Designing a minibinder against a DUF302 domain-containing protein

The target is a DUF302 domain-containing protein with this sequence: MKKLLSKWLLGNIAEKYTTNAPFGKVFETLTEVVKDYDFNVVAVHDLKETFKKKNLPIPNDFEYRIVQICNAEKSHRALTKMSFDMGIMMPKSIIIAQKNGQTSLRFMKMKPWMVGLMFPEINIAPMSKMVMKTITEIVKETIKKVK

The binder starts from this sequence: GLSPAEALFAWVSQFPPEEAFERSLEGFAKYVKRQGGVPEETLREFVSFARLFRPDFTLEELKEYLKNN

Structure prediction before any mutation:
């Protein structure tokens, strides 16, 4: 069951967008576009640097960053007015990675009904849908701008 | 932190498969009622998920359940 559930999730909620633009340009563009949609970058986890610090080998042409973004007003409303457990869904992460000369952007786009199953006592689906739509637009705009 | 996929996985995994199916079906029906209906594509997505717990579950069974609940 765990393998089947994991495969189903990856096939149904994992979003991926690709570009031939250089990793650095895509990263900088992403961080600027996030601001245009009233989100802020709250953390960037640079896994290449983490692996270097751990003395782990780094493949050639490897870049991998997890960019965590947040809308403070939406997060505040979710945690204080809807459910304290909403922190499980926060902050939203966008993965930016480079492999074989190609840069990709990835994120989890939870379906509104899935979030509704997890939080049955509140009507979270409208907010979740708007947030996922916004993150999708951020990624699409980033891809458009780096062309 | 716990990813959204891990959160859904943990929620479902706390139940035996038969109970996970029943709770998912009940929760989905409440979601549909709260939204005032959903696109057929959403119904098919849920059936695909529910079949992880009851492989012979069908879209027609879901539609019949939603009529009565």
């Amino acid at each position: 069951m765990k393998k089947l559930l994991s495969k189903w999730l990856l096939g149904n909620i994992a979003e991926k967008y690709t570009t031939n633009a250089p990793f650095g340009k895509v990263f900088e563009t992403l961080t600027e576009v996030v601001k245009d949609y009233d989100f802020n970058v709250v953390a960037v986890h640079d896994l290449k640097e983490t692996f270097k610090k751990k003395n782990l080998p780094i493949p050639n042409d490897f870049e991998y960053r997890i960019v965590q973004i947040c809308n403070a007003e939406k997060s505040h409303r979710a945690l204080t007015k809807m459910s304290f457990d909403m922190g499980i869904m926060m902050p939203k992460s966008i993965i930016i990675a480079q492999k074989n000369g190609q840069t990709s952007l990835r994120f989890m786009k939870m379906k509104p009904w899935m979030v509704g199953l997890m939080f049955p006592e509140i009507n979270i689906a409208p907010m979740s849908k708007m947030v996922m739509k916004t993150i999708t637009e951020i990624v699409k705009e980033t891809i458009k701008k780096v062309k | 932190g716990l990813s959204p996929a891990e959160a859904l996985f943990a929620w479902v995994s706390q139940f035996p498969p038969e109970e996970a199916f029943e709770r998912s079906l009940e929760g989905f029906a409440k979601y549909v009622k709260r939204q005032g209906g959903v696109p057929e594509e959403t119904l098919r997505e849920f059936v695909s998920f529910a079949r992880l717990f009851r492989p012979d579950f069908t879209l027609e069974e879901l539609k019949e359940y939603l009529k009565n609940n």

All structures and effects described here come from computational prediction, so real binding may differ.

1. What does S48→T do in the binder's third helix? It is predicted to weaken binding. S48 hydrogen-bonds to target W8, while the variant cannot be placed reliably on the target. Threonine keeps a hydroxyl, so its extra methyl group may be a poor fit here.

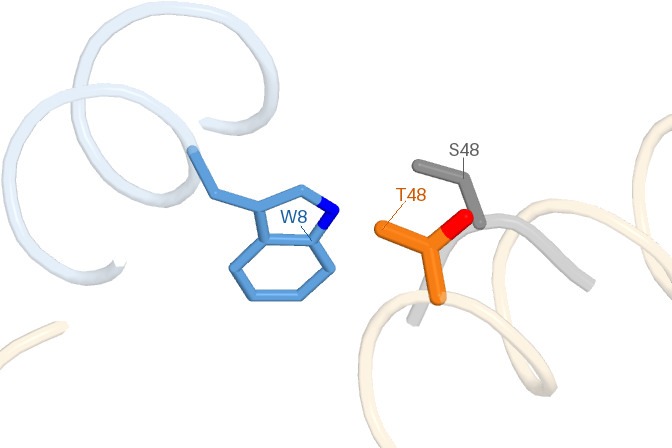
S48→T beside target W8, with the old side chain in gray, the new one in orange and target residues in blue. The close-ups each come from a single predicted structure, whose polar contacts are dashed; the discussion ignores those that don't recur across predictions.

2. How does F9→L in the first helix compare? Predicted binding is essentially unchanged, and the parent sequence stays. F9 rests against target K2 and L5; leucine keeps only the L5 contact, while binder L2 picks up target I88. The aromatic ring appears dispensable.

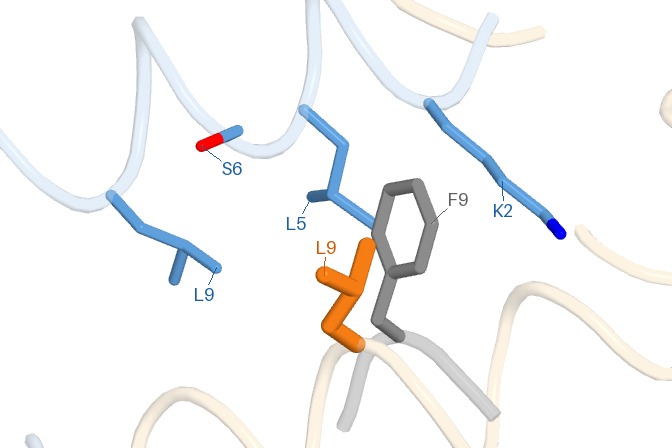
F9→L with target K2, L5, S6 and L9.

3. What happens with F49→I in the third helix? This mutation is predicted to weaken binding greatly. F49 packs against target L5, W8 and W113, and with isoleucine no dependable complex emerges. A shorter, branched side chain probably cannot span these residues as the flat ring does.

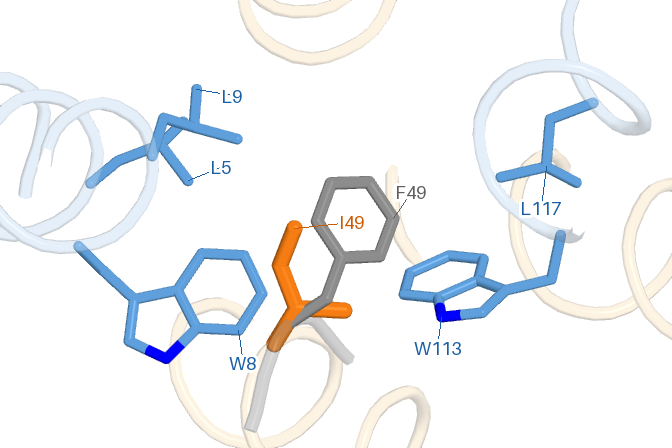
F49→I with target L5, W8, L9, W113 and L117.

4. How does the binder respond to S48→Y? Weaker binding is predicted. The serine's hydrogen bond to target W8 gives way to an uncertain binding arrangement. Threonine and tyrosine both offer a hydroxyl on a larger frame, which suggests that small size matters here.

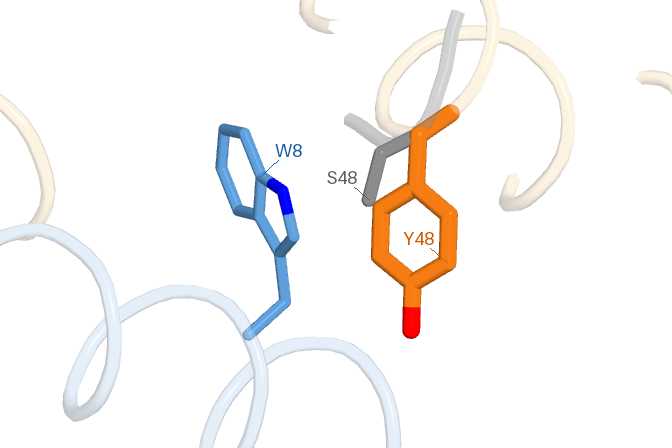
S48→Y beside target W8.

5. What comes of F9→E/E45→I, in the first and third helices? The pair is predicted to strengthen binding greatly and becomes the parent sequence. E9 still lies against target K2 and L5. I45 gives up glutamate's salt bridge to target K111 and its hydrogen bond and packing with W113, resting instead on target W8 and K111.

Elsewhere, binder L2 and W11 gain hydrogen bonds to the backbone of target I88 and L117, respectively, while binder R34 loses those to P120 and I122. Isoleucine may suit the nonpolar surface of the tryptophan and the lysine's stem, but neither mutation can be credited alone.

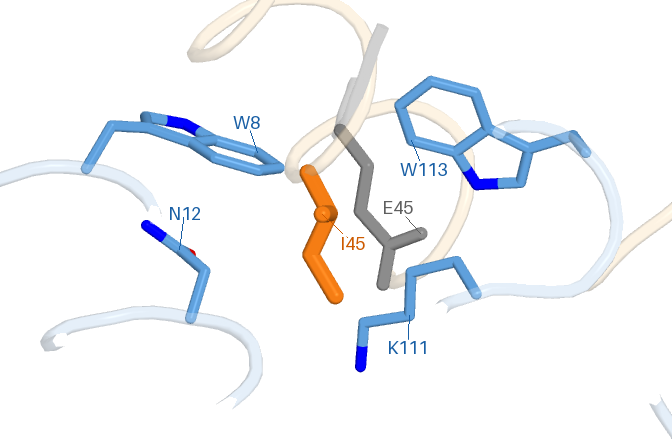
E45→I with target W8, N12, K111 and W113.

6. What is the effect of F46→Y in the third helix? The mutation is predicted to weaken binding. Either ring packs against target W113, but binder V12 loses contact with target L5. The added hydroxyl may be awkward in nonpolar surroundings and shift the fit.

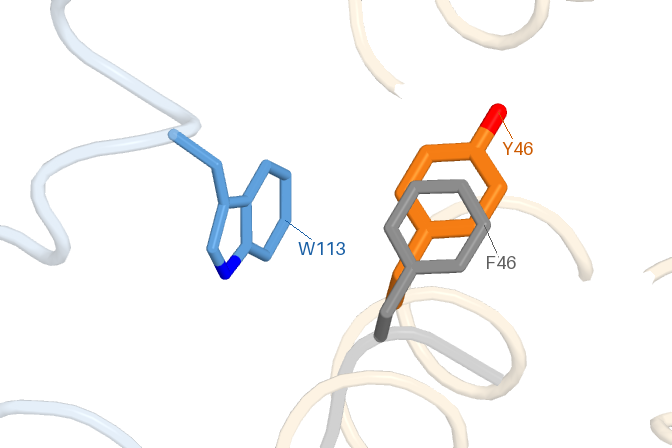
F46→Y beside target W113.

7. And L2→H, in the binder's opening loop? It is predicted to strengthen binding and joins the parent sequence. L2 packs on target I88 and shares a backbone hydrogen bond with it, whereas histidine only grazes I88 and M90. Meanwhile, binder P4 gains contact with target M89, and binder A7 with I88. The benefit may lie in how the first helix settles.

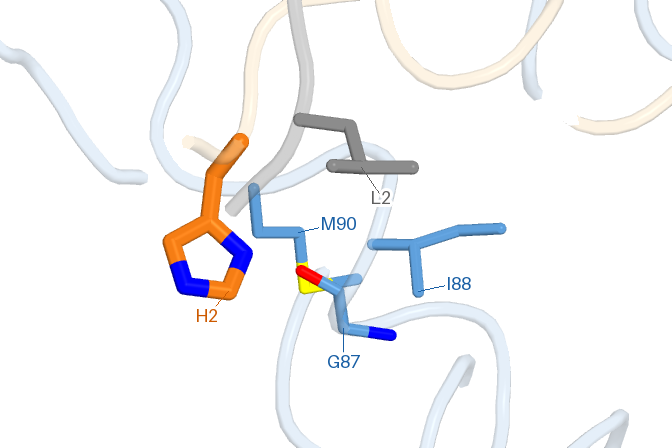
L2→H with target G87, I88 and M90.

8. What follows from Y31→F in the second helix? The prediction is weaker binding. Both rings contact target P112, W113 and A125. Binder R34 trades a hydrogen bond with target N123 for bonds to the backbone of P120 and I122, and binder L8 gains target M114. These contacts do not clearly explain the value of the hydroxyl.

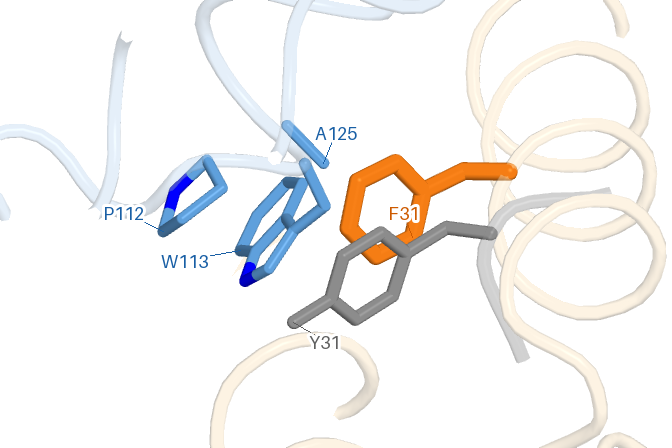
Y31→F with target P112, W113 and A125.

9. How does W11→V/R23→M, in the first and second helices, fare? Together they are predicted to weaken binding sharply. In the parent sequence, W11 packs on target L117 and M118 and hydrogen-bonds to the L117 backbone, while R23 only brushes L117. The variant finds no convincing placement. Valine lacks tryptophan's broad ring and side-chain NH, a plausible cause, though R23→M may contribute.

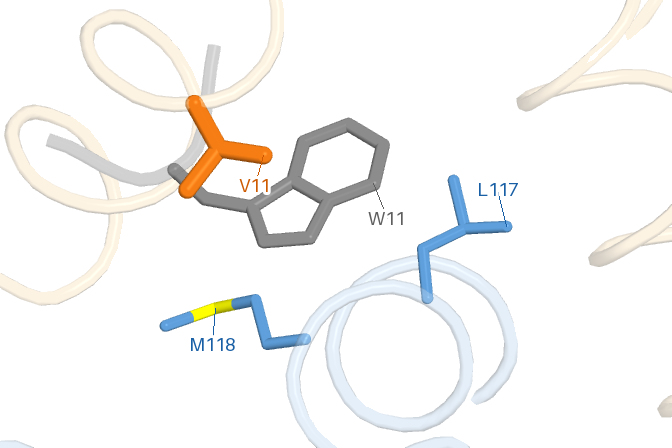
W11→V with target L117 and M118.

10. What does A5→K/F53→I bring to the first and third helices? Predicted binding stays about level, so neither is kept. A5 only skims target L9 and M108, whereas lysine hydrogen-bonds to target S6 and packs on S6, L9 and L10. I53 preserves the contact with target M1. Binder W11 and R34 lose their hydrogen bonds to target L117 and N123, which may offset the gains.

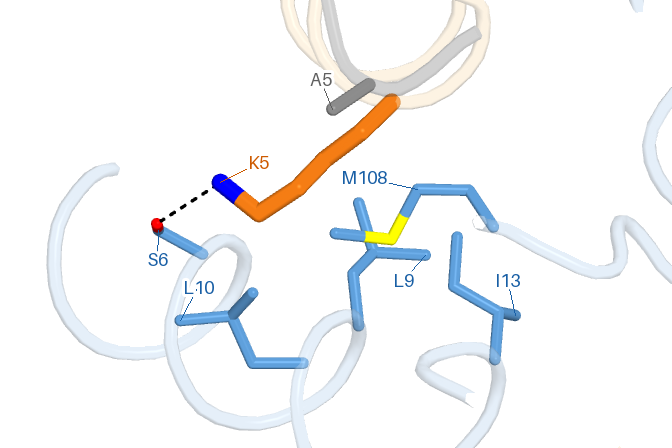
A5→K with target S6, L9, L10, I13 and M108.

11. What about L8→F in the first helix? This mutation is predicted to strengthen binding and is carried forward. Leucine touches target M110 and M118, and phenylalanine extends this to L9, M114 and L117. The ring probably fills this methionine-rich patch more completely, even though binder F49 loses contact with target L117.

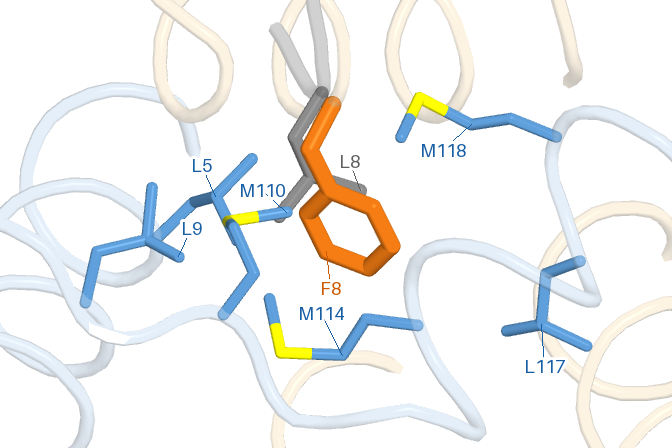
L8→F with target L5, L9, M110, M114, L117 and M118.

12. Where does F8→W/F46→K lead? Much weaker binding is predicted. The parent sequence has F8 in the methionine-rich patch and F46 against target W113, but the variant's position on the target is unresolved. Tryptophan may be too large, lysine may be unsuited to a nonpolar contact, or both.

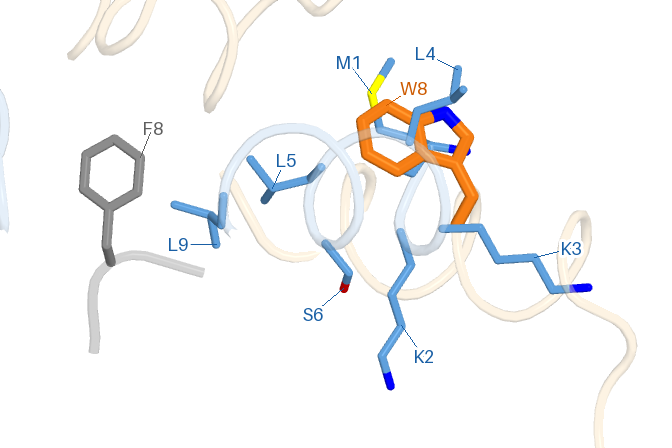
F8→W, with the variant laid onto the earlier design's pose, and target M1, K2, K3, L4, L5, S6 and L9.

13. What does H2→W do in the opening loop? It leaves predicted binding about the same, and histidine stays. Histidine lightly touches target I88 and M90, and tryptophan just reaches I88. Neither engages closely, which may be why the larger ring adds nothing.

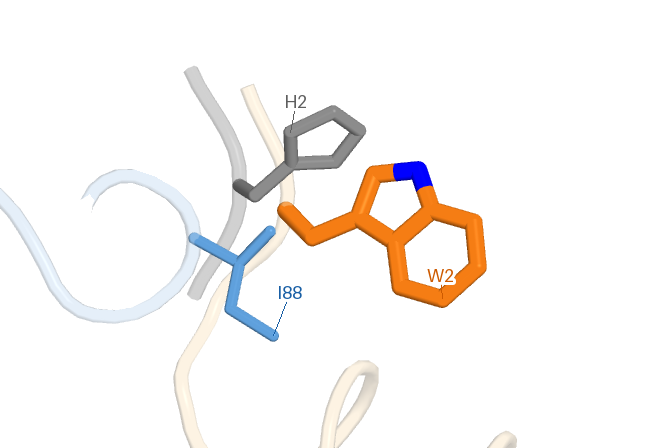
H2→W beside target I88.

14. How does F28→L/F46→E, in the second and third helices, play out? The pair is predicted to weaken binding severely. Both phenylalanines pack against target W113. L28 makes no lasting target contact, while E46 still touches W113 and adds a hydrogen bond to it. Binder W11 also loses its bond to the target L117 backbone. A polar contact seems a poor substitute for aromatic packing here, although the mutations' effects cannot be separated.

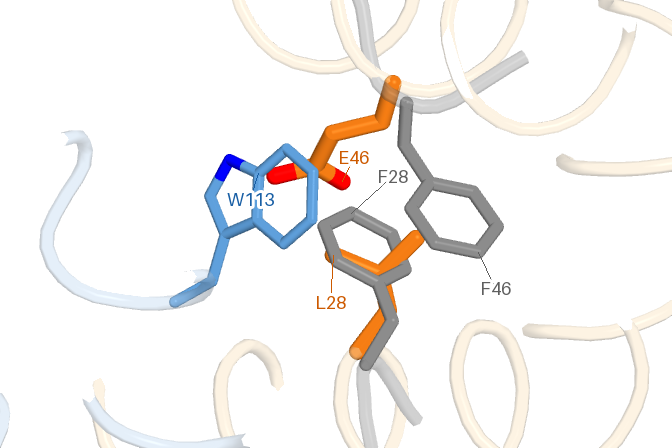
F28→L/F46→E around target W113.

15. What is the result of F8→Y? A large weakening of binding is predicted. Tyrosine keeps target M110, M114 and M118 but loses L9 and L117. Binder E9 also loses target L9, and binder W11 its hydrogen bond to L117. Since both leucine and phenylalanine do better, this patch probably accommodates a hydroxyl poorly.

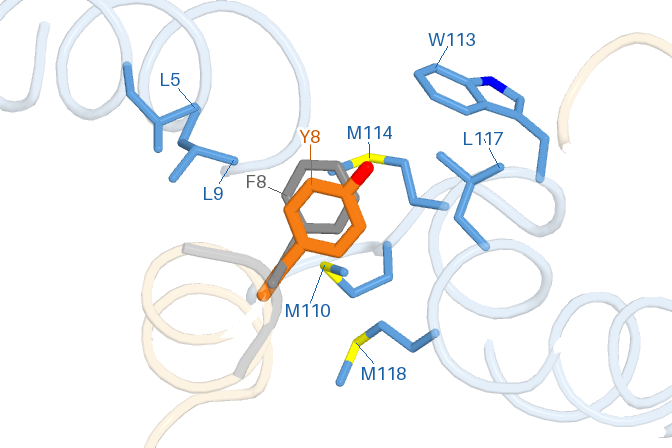
F8→Y with target L5, L9, M110, W113, M114, L117 and M118.

16. How does T42→A in the third helix compare? There is no appreciable change in predicted binding, and the parent sequence stands. Threonine makes only glancing contact with target W113, and alanine has no steady target partner, so that contact seems to contribute little.

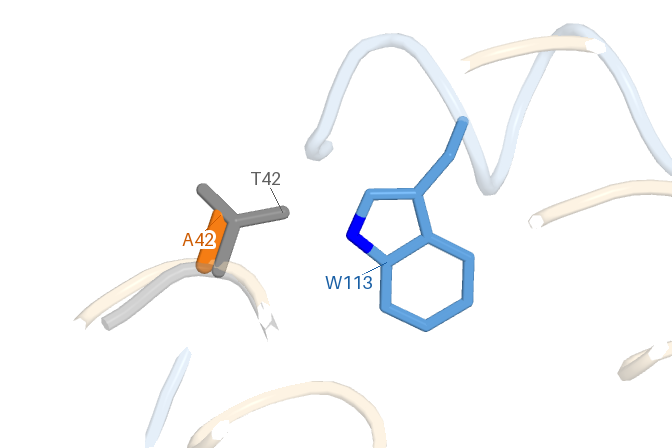
T42→A beside target W113.

17. What happens with R23→V/T42→W? This variant is predicted to weaken binding greatly. Valine, like arginine, only brushes target L117. W42 turns threonine's light touch on target W113 into packing against P112 and W113, while binder I45 loses target K111. The bulky ring may crowd its neighbors, but losing R23 could also matter.

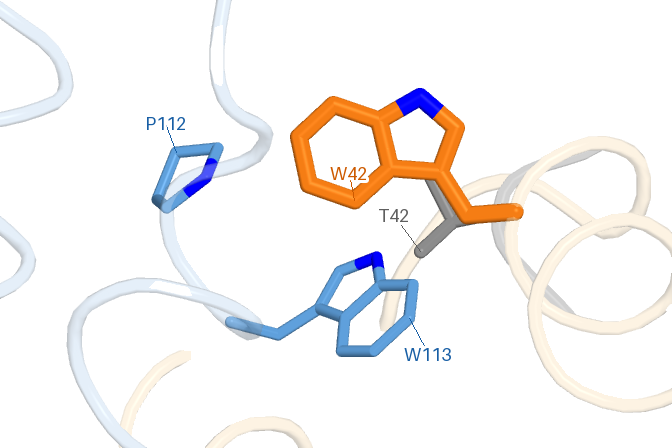
T42→W with target P112 and W113.

The best design carries L2→H/L8→F/F9→E/E45→I and is predicted to bind much more strongly than the starting sequence, in a confidently modelled complex.

Its sequence is: GHSPAEAFEAWVSQFPPEEAFERSLEGFAKYVKRQGGVPEETLRIFVSFARLFRPDFTLEELKEYLKNN

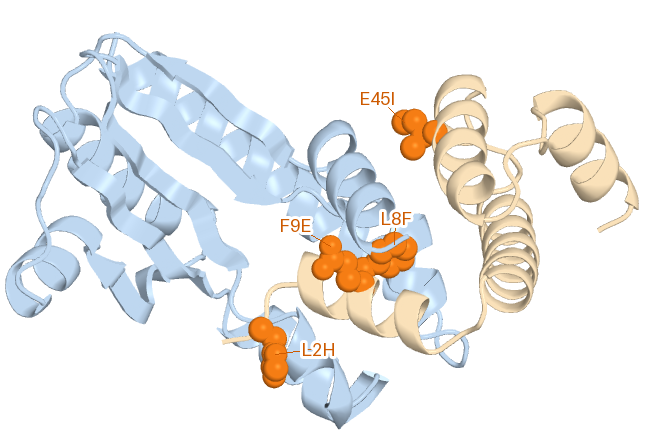
The whole final complex, with the target in pale blue, the binder in pale orange and side chains that differ from the start as orange spheres.

The predictions favor a largely nonpolar interface built from well-fitted aromatic rings. Binder position 8 does best with phenylalanine, against target L9, M110, M114, L117 and M118. Beside it, binder W11 supplies packing and a hydrogen bond to the L117 backbone. Binder F28, Y31, F46 and F49 surround target W113, with F49 also reaching L5 and W8. Near target W8, the predictions favor a small serine at binder position 48, and isoleucine at 45 in combination with glutamate at 9. At position 2, histidine or tryptophan is preferred to leucine.

The predictions argue against adding a hydroxyl to binder F8 or F46, removing it from Y31, enlarging S48, or replacing F49 with isoleucine. Paired mutations also suggest caution about shrinking W11 or F28, charging position 46, replacing R23, or putting tryptophan at 8 or 42, though those individual effects remain uncertain.